Nanobody substitutions against MoaE

The nanobody covered a surface of helices, strands and loops on molybdenum cofactor biosynthesis protein MoaE from a Dehalococcoidia bacterium, where aromatic and other nonpolar side chains lay beside a basic patch. All structures and binding effects described here were predicted, and none was measured.

Target, possibly one domain of the protein: MLIRVTSEQLHPQEAIDAVRQNEAGAIDVFLGIVRNSNKGRAVNHLVYEAYPSMAEKTMLELAEEAVERFDLTGSAVLHRTGRLEIGETSLLVAVSAGHRAATFEAGHWLVNEIKRRVPVWKKEVWADGEEWIEGPESLGIERAPASIQDS

Starting nanobody: EVQLVESGGGLVQPGGSLRLSCAASGRTDGVIAMGWYRQAPGKGRELVAGIDAYSGTTGYADSVKGRFTISRDNAKNTLYLQMNSLRPEDTAVYYCAFLGAYDYGGRIERKVYWGQGTLVTVSS

The predicted pose of the binder on its target:
């Protein structure tokens, strides 16, 4: 089982290799990628912040639960921190199982639980002629009316 | 919506102590983590301390480990930051931040709520 919170670039092959097992007939991989827009705004970059000890604990608990719930042969969950540019991977999840159905079900469940439970903090920086920087004046403006509507 | 009100900032001498409070109101049932950020003059905002709402696991910036303690009182819906052995470089505006995760039409959205900040000045 591979669990990591890191400021370094995430590499899908590392997660694939970590979950490859002789008894596994399938591997499913998810990449959470930085988009060029969110909530109707053009995104310049993202910043993720976390303490590895906090975030990795929750990631491990969820990965272990996924293994038991879906009878997986392997699980890997990696999250990147720091500044991420458009197109870079923020979240990497790999799961393996004897058969493909379990991998698709587990992958979907695990990604949702990571989004629901893992304590990582995200700042979006938008391009609008002047860069919005997270600070006192960004309270409510950054999040209030548009965040729910973008879903 | 979550509303956050910080208090407890002020002027203190080096080596002194302060306790910051952050009272939360509104819809707090989706909160998964809480934390304190600070912004010193001429610097970016820095995550100082965090606490996981489910497990109570804490994390700290290296610059404050052993001196600062984050804690919460769930009955009062209040987050605390105990700051001991304060140094001039701890001078900053401190912000309370709550991280929420919400299921919105089958899509899970994250939202960060911020307080307005409380000034801490550590000076002789």
């Amino acid at each position: 089982m591979l669990i990591r919170v890191t400021s370094e670039q995430l590499h899908p092959q590392e997660a694939i290799d970590a979950v490859r097992q002789n008894e596994a007939g399938a591997i499913d991989v998810f990449l959470g990628i930085v988009r060029n827009s969110n909530k109707g705004r053009a995104v310049n970059h993202l910043v993720y912040e976390a303490y590895p000890s906090m975030a990795e604990k929750t990631m491990l608990e969820l990965a272990e639960e996924a293994v038991e719930r879906f009878d997986l042969t392997g699980s890997a969950v990696l999250h990147r921190t720091g500044r991420l540019e458009i197109g870079e991977t923020s979240l990497l999840v790999a799961v393996s199982a004897g058969h493909r159905a379990a991998t698709f079900e587990a992958g979907h469940w695990l990604v949702n639980e990571i989004k629901r439970r893992v304590p990582v903090w995200k700042k979006e920086v938008w391009a609008d002629g002047e860069e919005w920087i997270e600070g006192p004046e960004s309270l409510g403006i950054e999040r209030a009316p548009a965040s729910i509507q973008d879903s | 919506e979550v509303q956050l009100v910080e208090s407890g900032g002020g002027l203190v001498q080096p080596g002194g102590s302060l306790r910051l409070s952050c009272a939360a109101s509104g819809r707090t049932d989706g909160v998964i983590a809480m934390g304190w950020y600070r912004q010193a003059p001429g610097k970016g905002r820095e995550l100082v301390a965090g606490i996981d709402a489910y497990s109570g696991t804490t994390g700290y910036a290296d610059s404050v480990k052993g001196r600062f303690t984050i804690s919460r009182d769930n009955a009062k819906n209040t987050l605390y930051l105990q700051m001991n052995s304060l140094r001039p470089e701890d001078t900053a505006v401190y912000y309370c931040a709550f991280l929420g995760a919400y299921d919105y039409g089958g899509r899970i959205e994250r939202k960060v709520y911020w307080g307005q900040g409380t000034l801490v000045t550590v000076s002789s």

Numbering is sequential along each chain, without an antibody scheme. Substituted residues belong to the binder, and the partners they touch belong to the target. Each variant was built on and compared with the template, the best design up to that point.

The first variant combined Thr57Val, Phe98Leu, Tyr104Asn and Ile108Leu. In CDR2, Thr57 had touched target Met54 and hydrogen-bonded to Lys57. In CDR3, Phe98 had no steady partner, Tyr104 lay against Ile148, and Ile108 against Asn112, Lys115 and Arg116. The result was a predicted loss. The pose shifted, and the Lys57 hydrogen bond and the Ile148 and Asn112 contacts disappeared, any of which might have mattered.

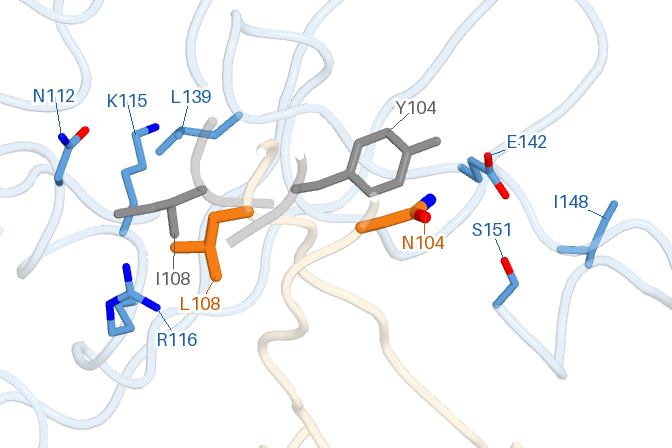
Ile108Leu and Tyr104Asn near target Asn112, Lys115, Arg116 and Ile148, with old side chains gray, new ones orange and target residues blue. The close-ups each come from a single predicted structure, whose polar contacts are dashed; the discussion ignores those that don't recur across predictions.

Next came Asp52Asn, Thr57Val and Gly59Trp in CDR2, with Glu109Tyr in CDR3. Asp52 had hydrogen-bonded to target Thr58, Thr57 met Met54 and Lys57, Gly59 grazed Tyr51 and Met54, and Glu109 brushed Lys39. This variant was superior by the score and became the template. In a shifted pose, Trp59 covered Tyr51, Pro52 and Met54, Asn52 touched Met54, Val57 kept its neighbours without the hydrogen bond, and Tyr109 reached Leu139, Ser147 and Ile148. The binder's framework Tyr37 also gained a hydrogen bond to target Trp121. Burying more nonpolar surface plausibly helped, though no single substitution could be credited.

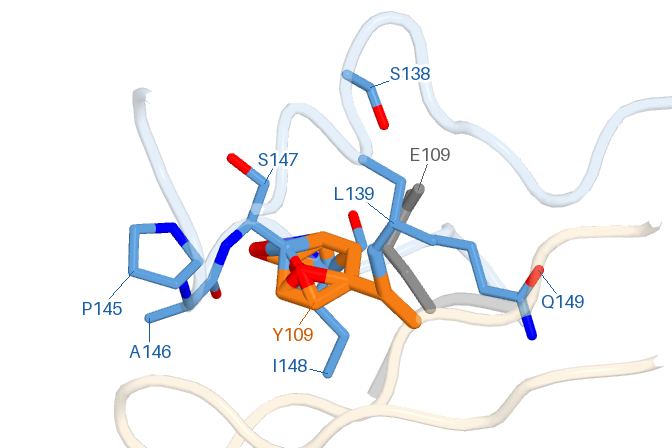
Glu109Tyr near target Leu139, Ser147 and Ile148, with the old binder laid onto the new pose.

Val112Met altered a CDR3 residue resting on target Trp121. It brought a predicted gain and was carried forward. Methionine kept the same partner, while binder Ala33 picked up target Tyr51. The longer, flexible side chain probably fitted the indole ring better.

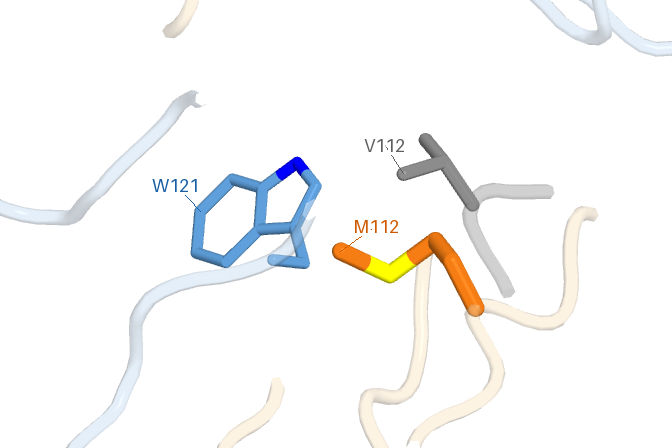
Val112Met beside target Trp121.

Asn52Gly, Thr58Pro, Arg110Thr and Tyr113Phe were tried together. Asn52 had touched Met54, binder Thr58 grazed Ser53 and Met54, and Tyr113 had no steady partner. Arg110 lay against Lys115 and hydrogen-bonded to the backbone of Ile114, Lys115, Val118 and Val120. A large predicted loss followed, and no reliable pose emerged. Threonine was probably too short to reach that backbone, but glycine and proline could also have disturbed CDR2.

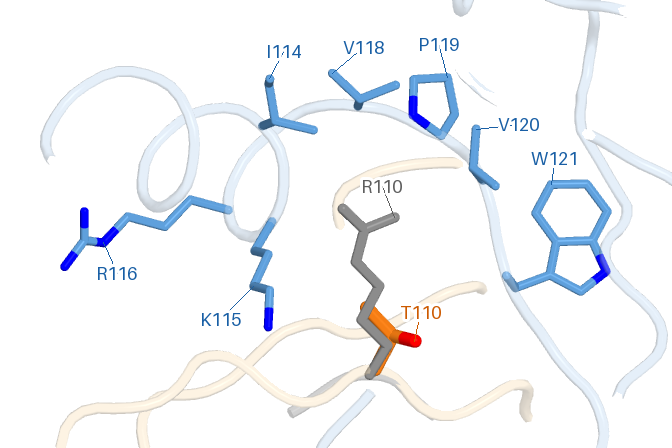
Arg110Thr near target Ile114, Lys115, Val118 and Val120, with the variant laid onto the earlier pose.

Another variant carried Ile32Tyr, Val57Ile, Trp59Gly and Met112Pro. Ile32, in CDR1, had rested on Arg116 and Arg117, Val57 on Met54 and Lys57, Trp59 on Tyr51 and Pro52, and Met112 on Trp121. It was far inferior by the score. The binder could not be placed with confidence, perhaps because it gave up large side chains at both Tyr51 and Trp121.

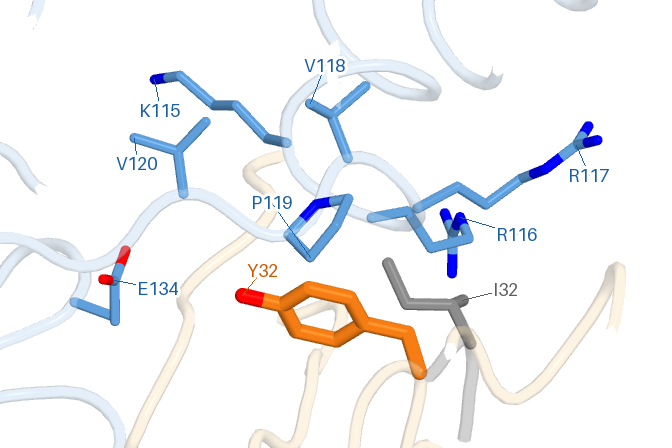
Ile32Tyr near target Arg116, Arg117 and Pro119.

Ile108Ser and Tyr109Leu changed neighbours in CDR3. Ile108 had leaned on Lys115 and Arg116, whereas Tyr109 no longer held a steady contact. The pair produced a large predicted loss, with no dependable pose. Serine was the likelier cause, since a small polar group offers little to the nonpolar stems of lysine and arginine.

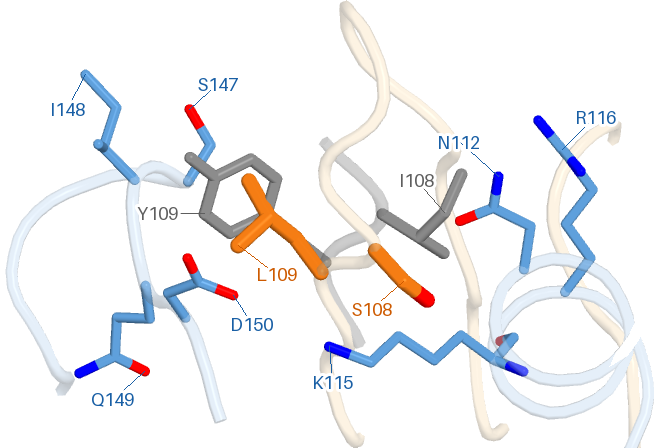
Ile108Ser and Tyr109Leu near target Lys115, Arg116 and Ile148, with the variant laid onto the earlier pose.

Tyr54Arg in CDR2 was paired with Asp103Glu in CDR3. Tyr54 by then lacked a steady partner, and Asp103 formed a salt bridge with Arg116. The variant proved superior by the score, and both substitutions entered the template. The pose moved, Glu103 kept the bridge, and Arg54 lay against Arg117 despite their like charges. Binder Ile32 gained Pro119, while Arg110 lost its hydrogen bond to the Lys115 backbone. Glutamate's longer reach or stacking between the arginines might have helped.

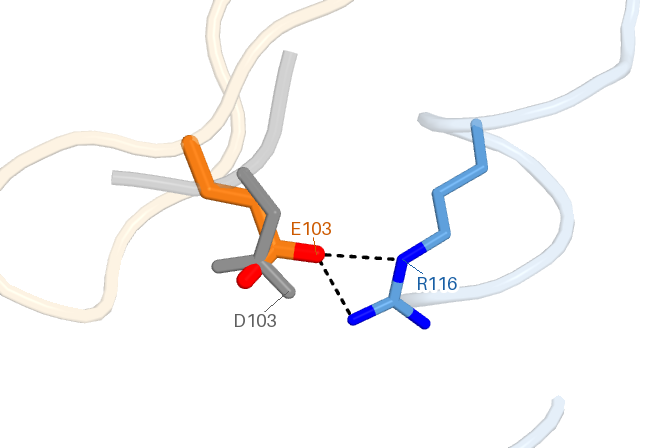
Asp103Glu beside target Arg116, with the old binder laid onto the new pose.

Asn52Asp, Val57Thr and Trp59Gly restored starting residues, alongside Leu99Lys in CDR3. Asn52 had touched Met54 and hydrogen-bonded to target Thr58, Val57 met Met54 and Lys57, Trp59 covered Tyr51 and Pro52, and Leu99 sat on Pro119 and Trp121. The predicted loss was large. Thr57 regained its hydrogen bond and Lys99 made one to the Val120 backbone, but the pose shifted, packing on Pro52 and Pro119 vanished, and binder Tyr37 lost its hydrogen bonds to Glu49 and Trp121. The new polar contacts apparently could not compensate.

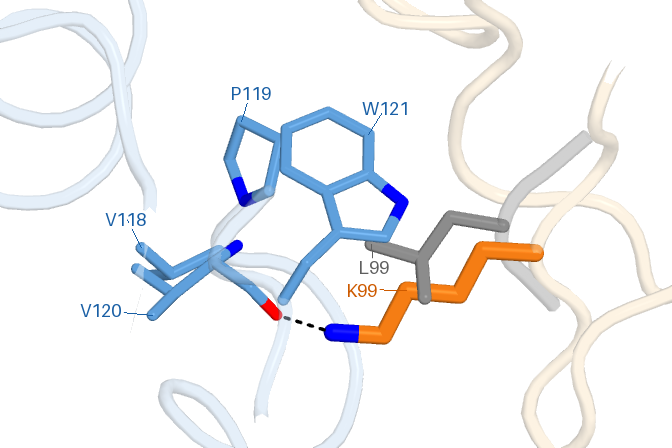
Leu99Lys near target Pro119, Val120 and Trp121.

Val57Pro, Leu99Phe, Ala101Glu and Lys111Arg followed. Val57 had contacted Met54 and Lys57, Leu99 sat on Pro119 and Trp121, Ala101 grazed Lys115 and Arg116, and Lys111 had no steady partner. By the score this variant was far inferior, and its placement was unresolved. Proline might have distorted CDR2, although the contacts could not identify a cause.

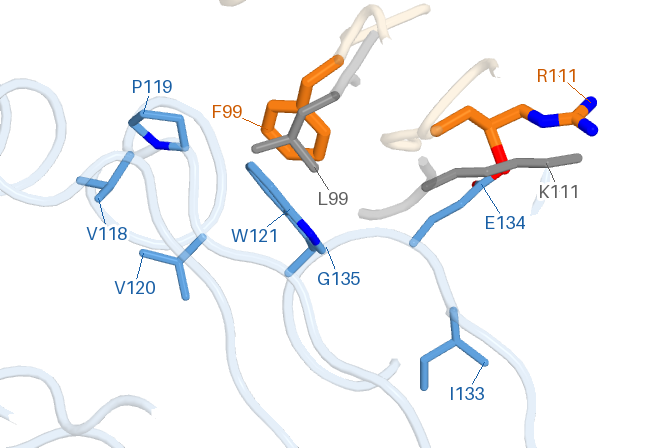
Leu99Phe and Lys111Arg near target Pro119, Trp121 and Glu134.

Trp59Gly was then made alone, removing the ring that lay on Tyr51 and Pro52. It gave a large predicted loss. Glycine only skimmed Tyr51 and Met54, and the pose shifted. Binder Val48 and Ala49 gained backbone hydrogen bonds to Tyr51, but Leu99 left Pro119 and Tyr37 lost its bond to Trp121. The tryptophan thus seemed to anchor the wider interface, and its removal could have accounted for much of the decline in both earlier variants containing Trp59Gly.

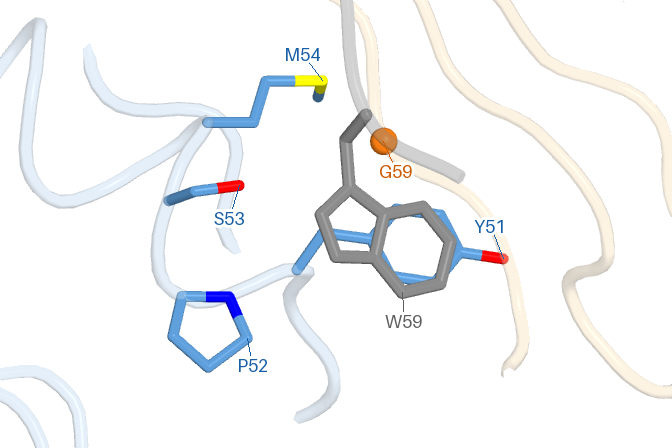
Trp59Gly near target Tyr51, Pro52 and Met54.

Tyr109Ser replaced a CDR3 ring that had no steady partner. The score was essentially unchanged, and the template stayed. The pose moved, but serine found no partner either. This tolerance strengthened the suspicion that Ile108Ser had driven the earlier paired loss.

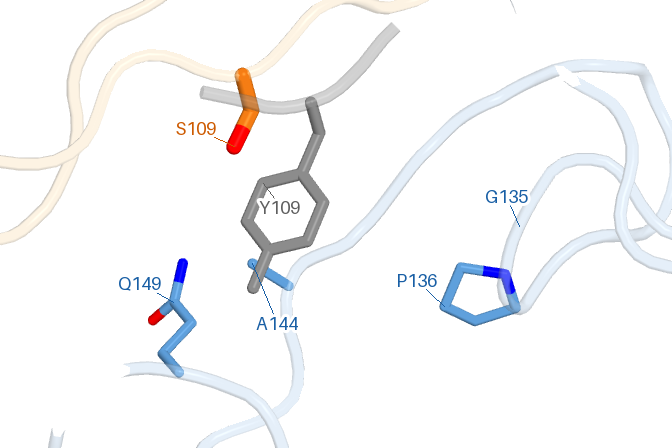
Tyr109Ser with target Gly135, Pro136, Ala144 and Gln149.

Gly50Arg added a long, charged side chain where CDR2 had lightly touched Tyr51 and Met54. A large predicted loss resulted, and the model found no convincing pose. There was probably too little room for arginine so close to the target.

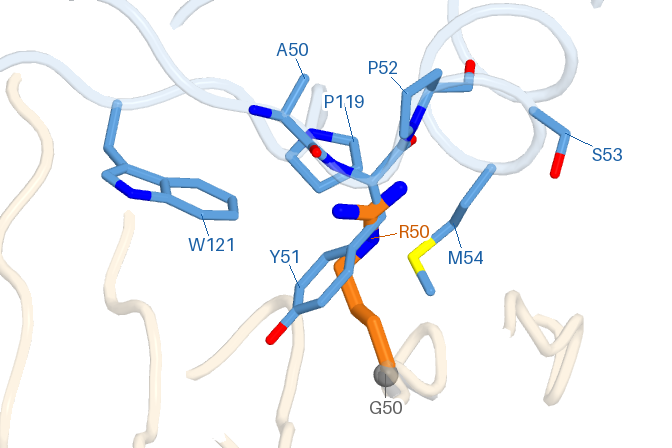
Gly50Arg near target Tyr51, Met54 and Trp121, with the variant laid onto the earlier pose.

Lys111His and Tyr113Glu changed CDR3 residues without steady target contacts. The variant scored about level with the template and was not kept. In a shifted pose, His111 just brushed Glu134 and Glu113 remained free, suggesting that both positions were peripheral.

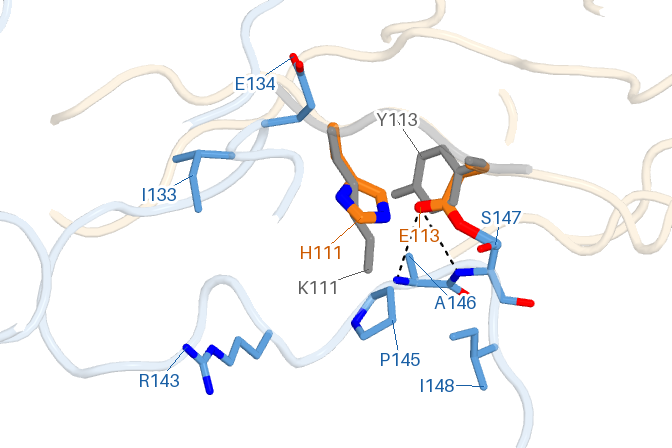
Lys111His and Tyr113Glu with target Ile133, Glu134 and Arg143.

Leu99Phe returned with Tyr102Arg, Tyr109Phe and Arg110Gln. Leu99 had rested on Pro119 and Trp121, neither tyrosine had a steady partner, and Arg110 touched Lys115 and hydrogen-bonded to the Val120 backbone. No clear predicted gain or loss appeared, so the template stood. The pose shifted, Phe99 added Val120 to its contacts, and Gln110 hydrogen-bonded to the Lys115 backbone instead. Both replacements seemed workable, making Leu99Phe a less likely cause of the earlier loss, though opposing effects could have cancelled.

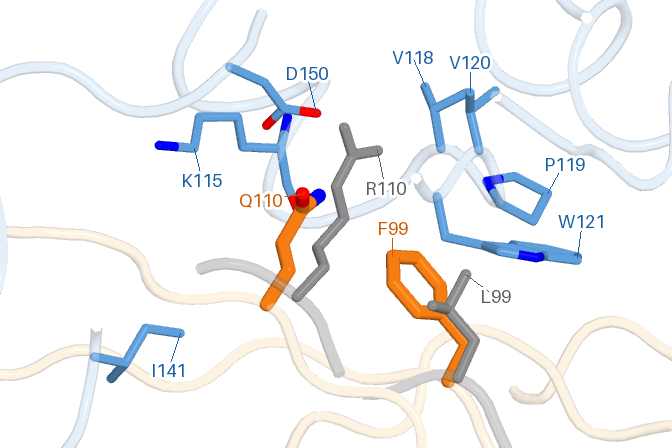
Arg110Gln and Leu99Phe near target Lys115, Pro119, Val120 and Trp121.

Ala101Trp enlarged a CDR3 residue that had skimmed Lys115 and Arg116. The score hardly moved, and the substitution was left out. Tryptophan settled on Arg116 and binder Ile32 gained Val118 as the pose shifted, but Glu103 lost its salt bridge to Arg116. One interaction appeared to have been traded for another.

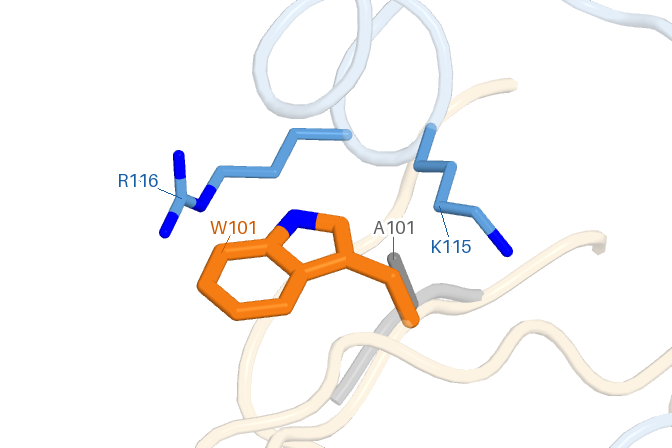
Ala101Trp beside target Lys115 and Arg116.

The best design overall carried Asp52Asn, Tyr54Arg, Thr57Val, Gly59Trp, Asp103Glu, Glu109Tyr and Val112Met. It was far superior to the start by the score, with a confidently predicted interface.

Final nanobody: EVQLVESGGGLVQPGGSLRLSCAASGRTDGVIAMGWYRQAPGKGRELVAGINARSGVTWYADSVKGRFTISRDNAKNTLYLQMNSLRPEDTAVYYCAFLGAYEYGGRIYRKMYWGQGTLVTVSS

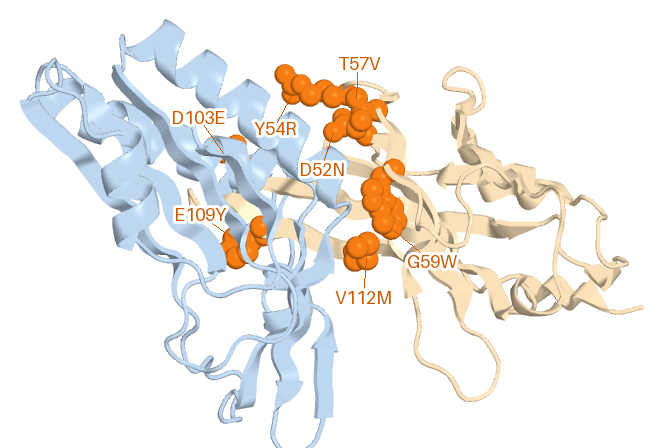
The final complex, with the target pale blue, the binder pale orange and side chains that differ from the start as orange spheres.

The predictions favored nonpolar cover on the target's aromatic residues. The clearest evidence was for tryptophan at binder position 59, over Tyr51 and Pro52, and methionine at 112, against Trp121. Leucine or phenylalanine at 99 covered Pro119 and Trp121, while framework Tyr37 hydrogen-bonded to Glu49 and Trp121. On less direct evidence, the basic patch suited isoleucine at 32 and 108, an acid at 103 facing Arg116, and a long hydrogen-bond donor at 110 reaching the target backbone. Binder positions 109, 111 and 113 looked permissive. The predictions argued against removing Trp59 or crowding position 50 with arginine and, more tentatively, against prolines at the interface or short polar residues at 108 and 110.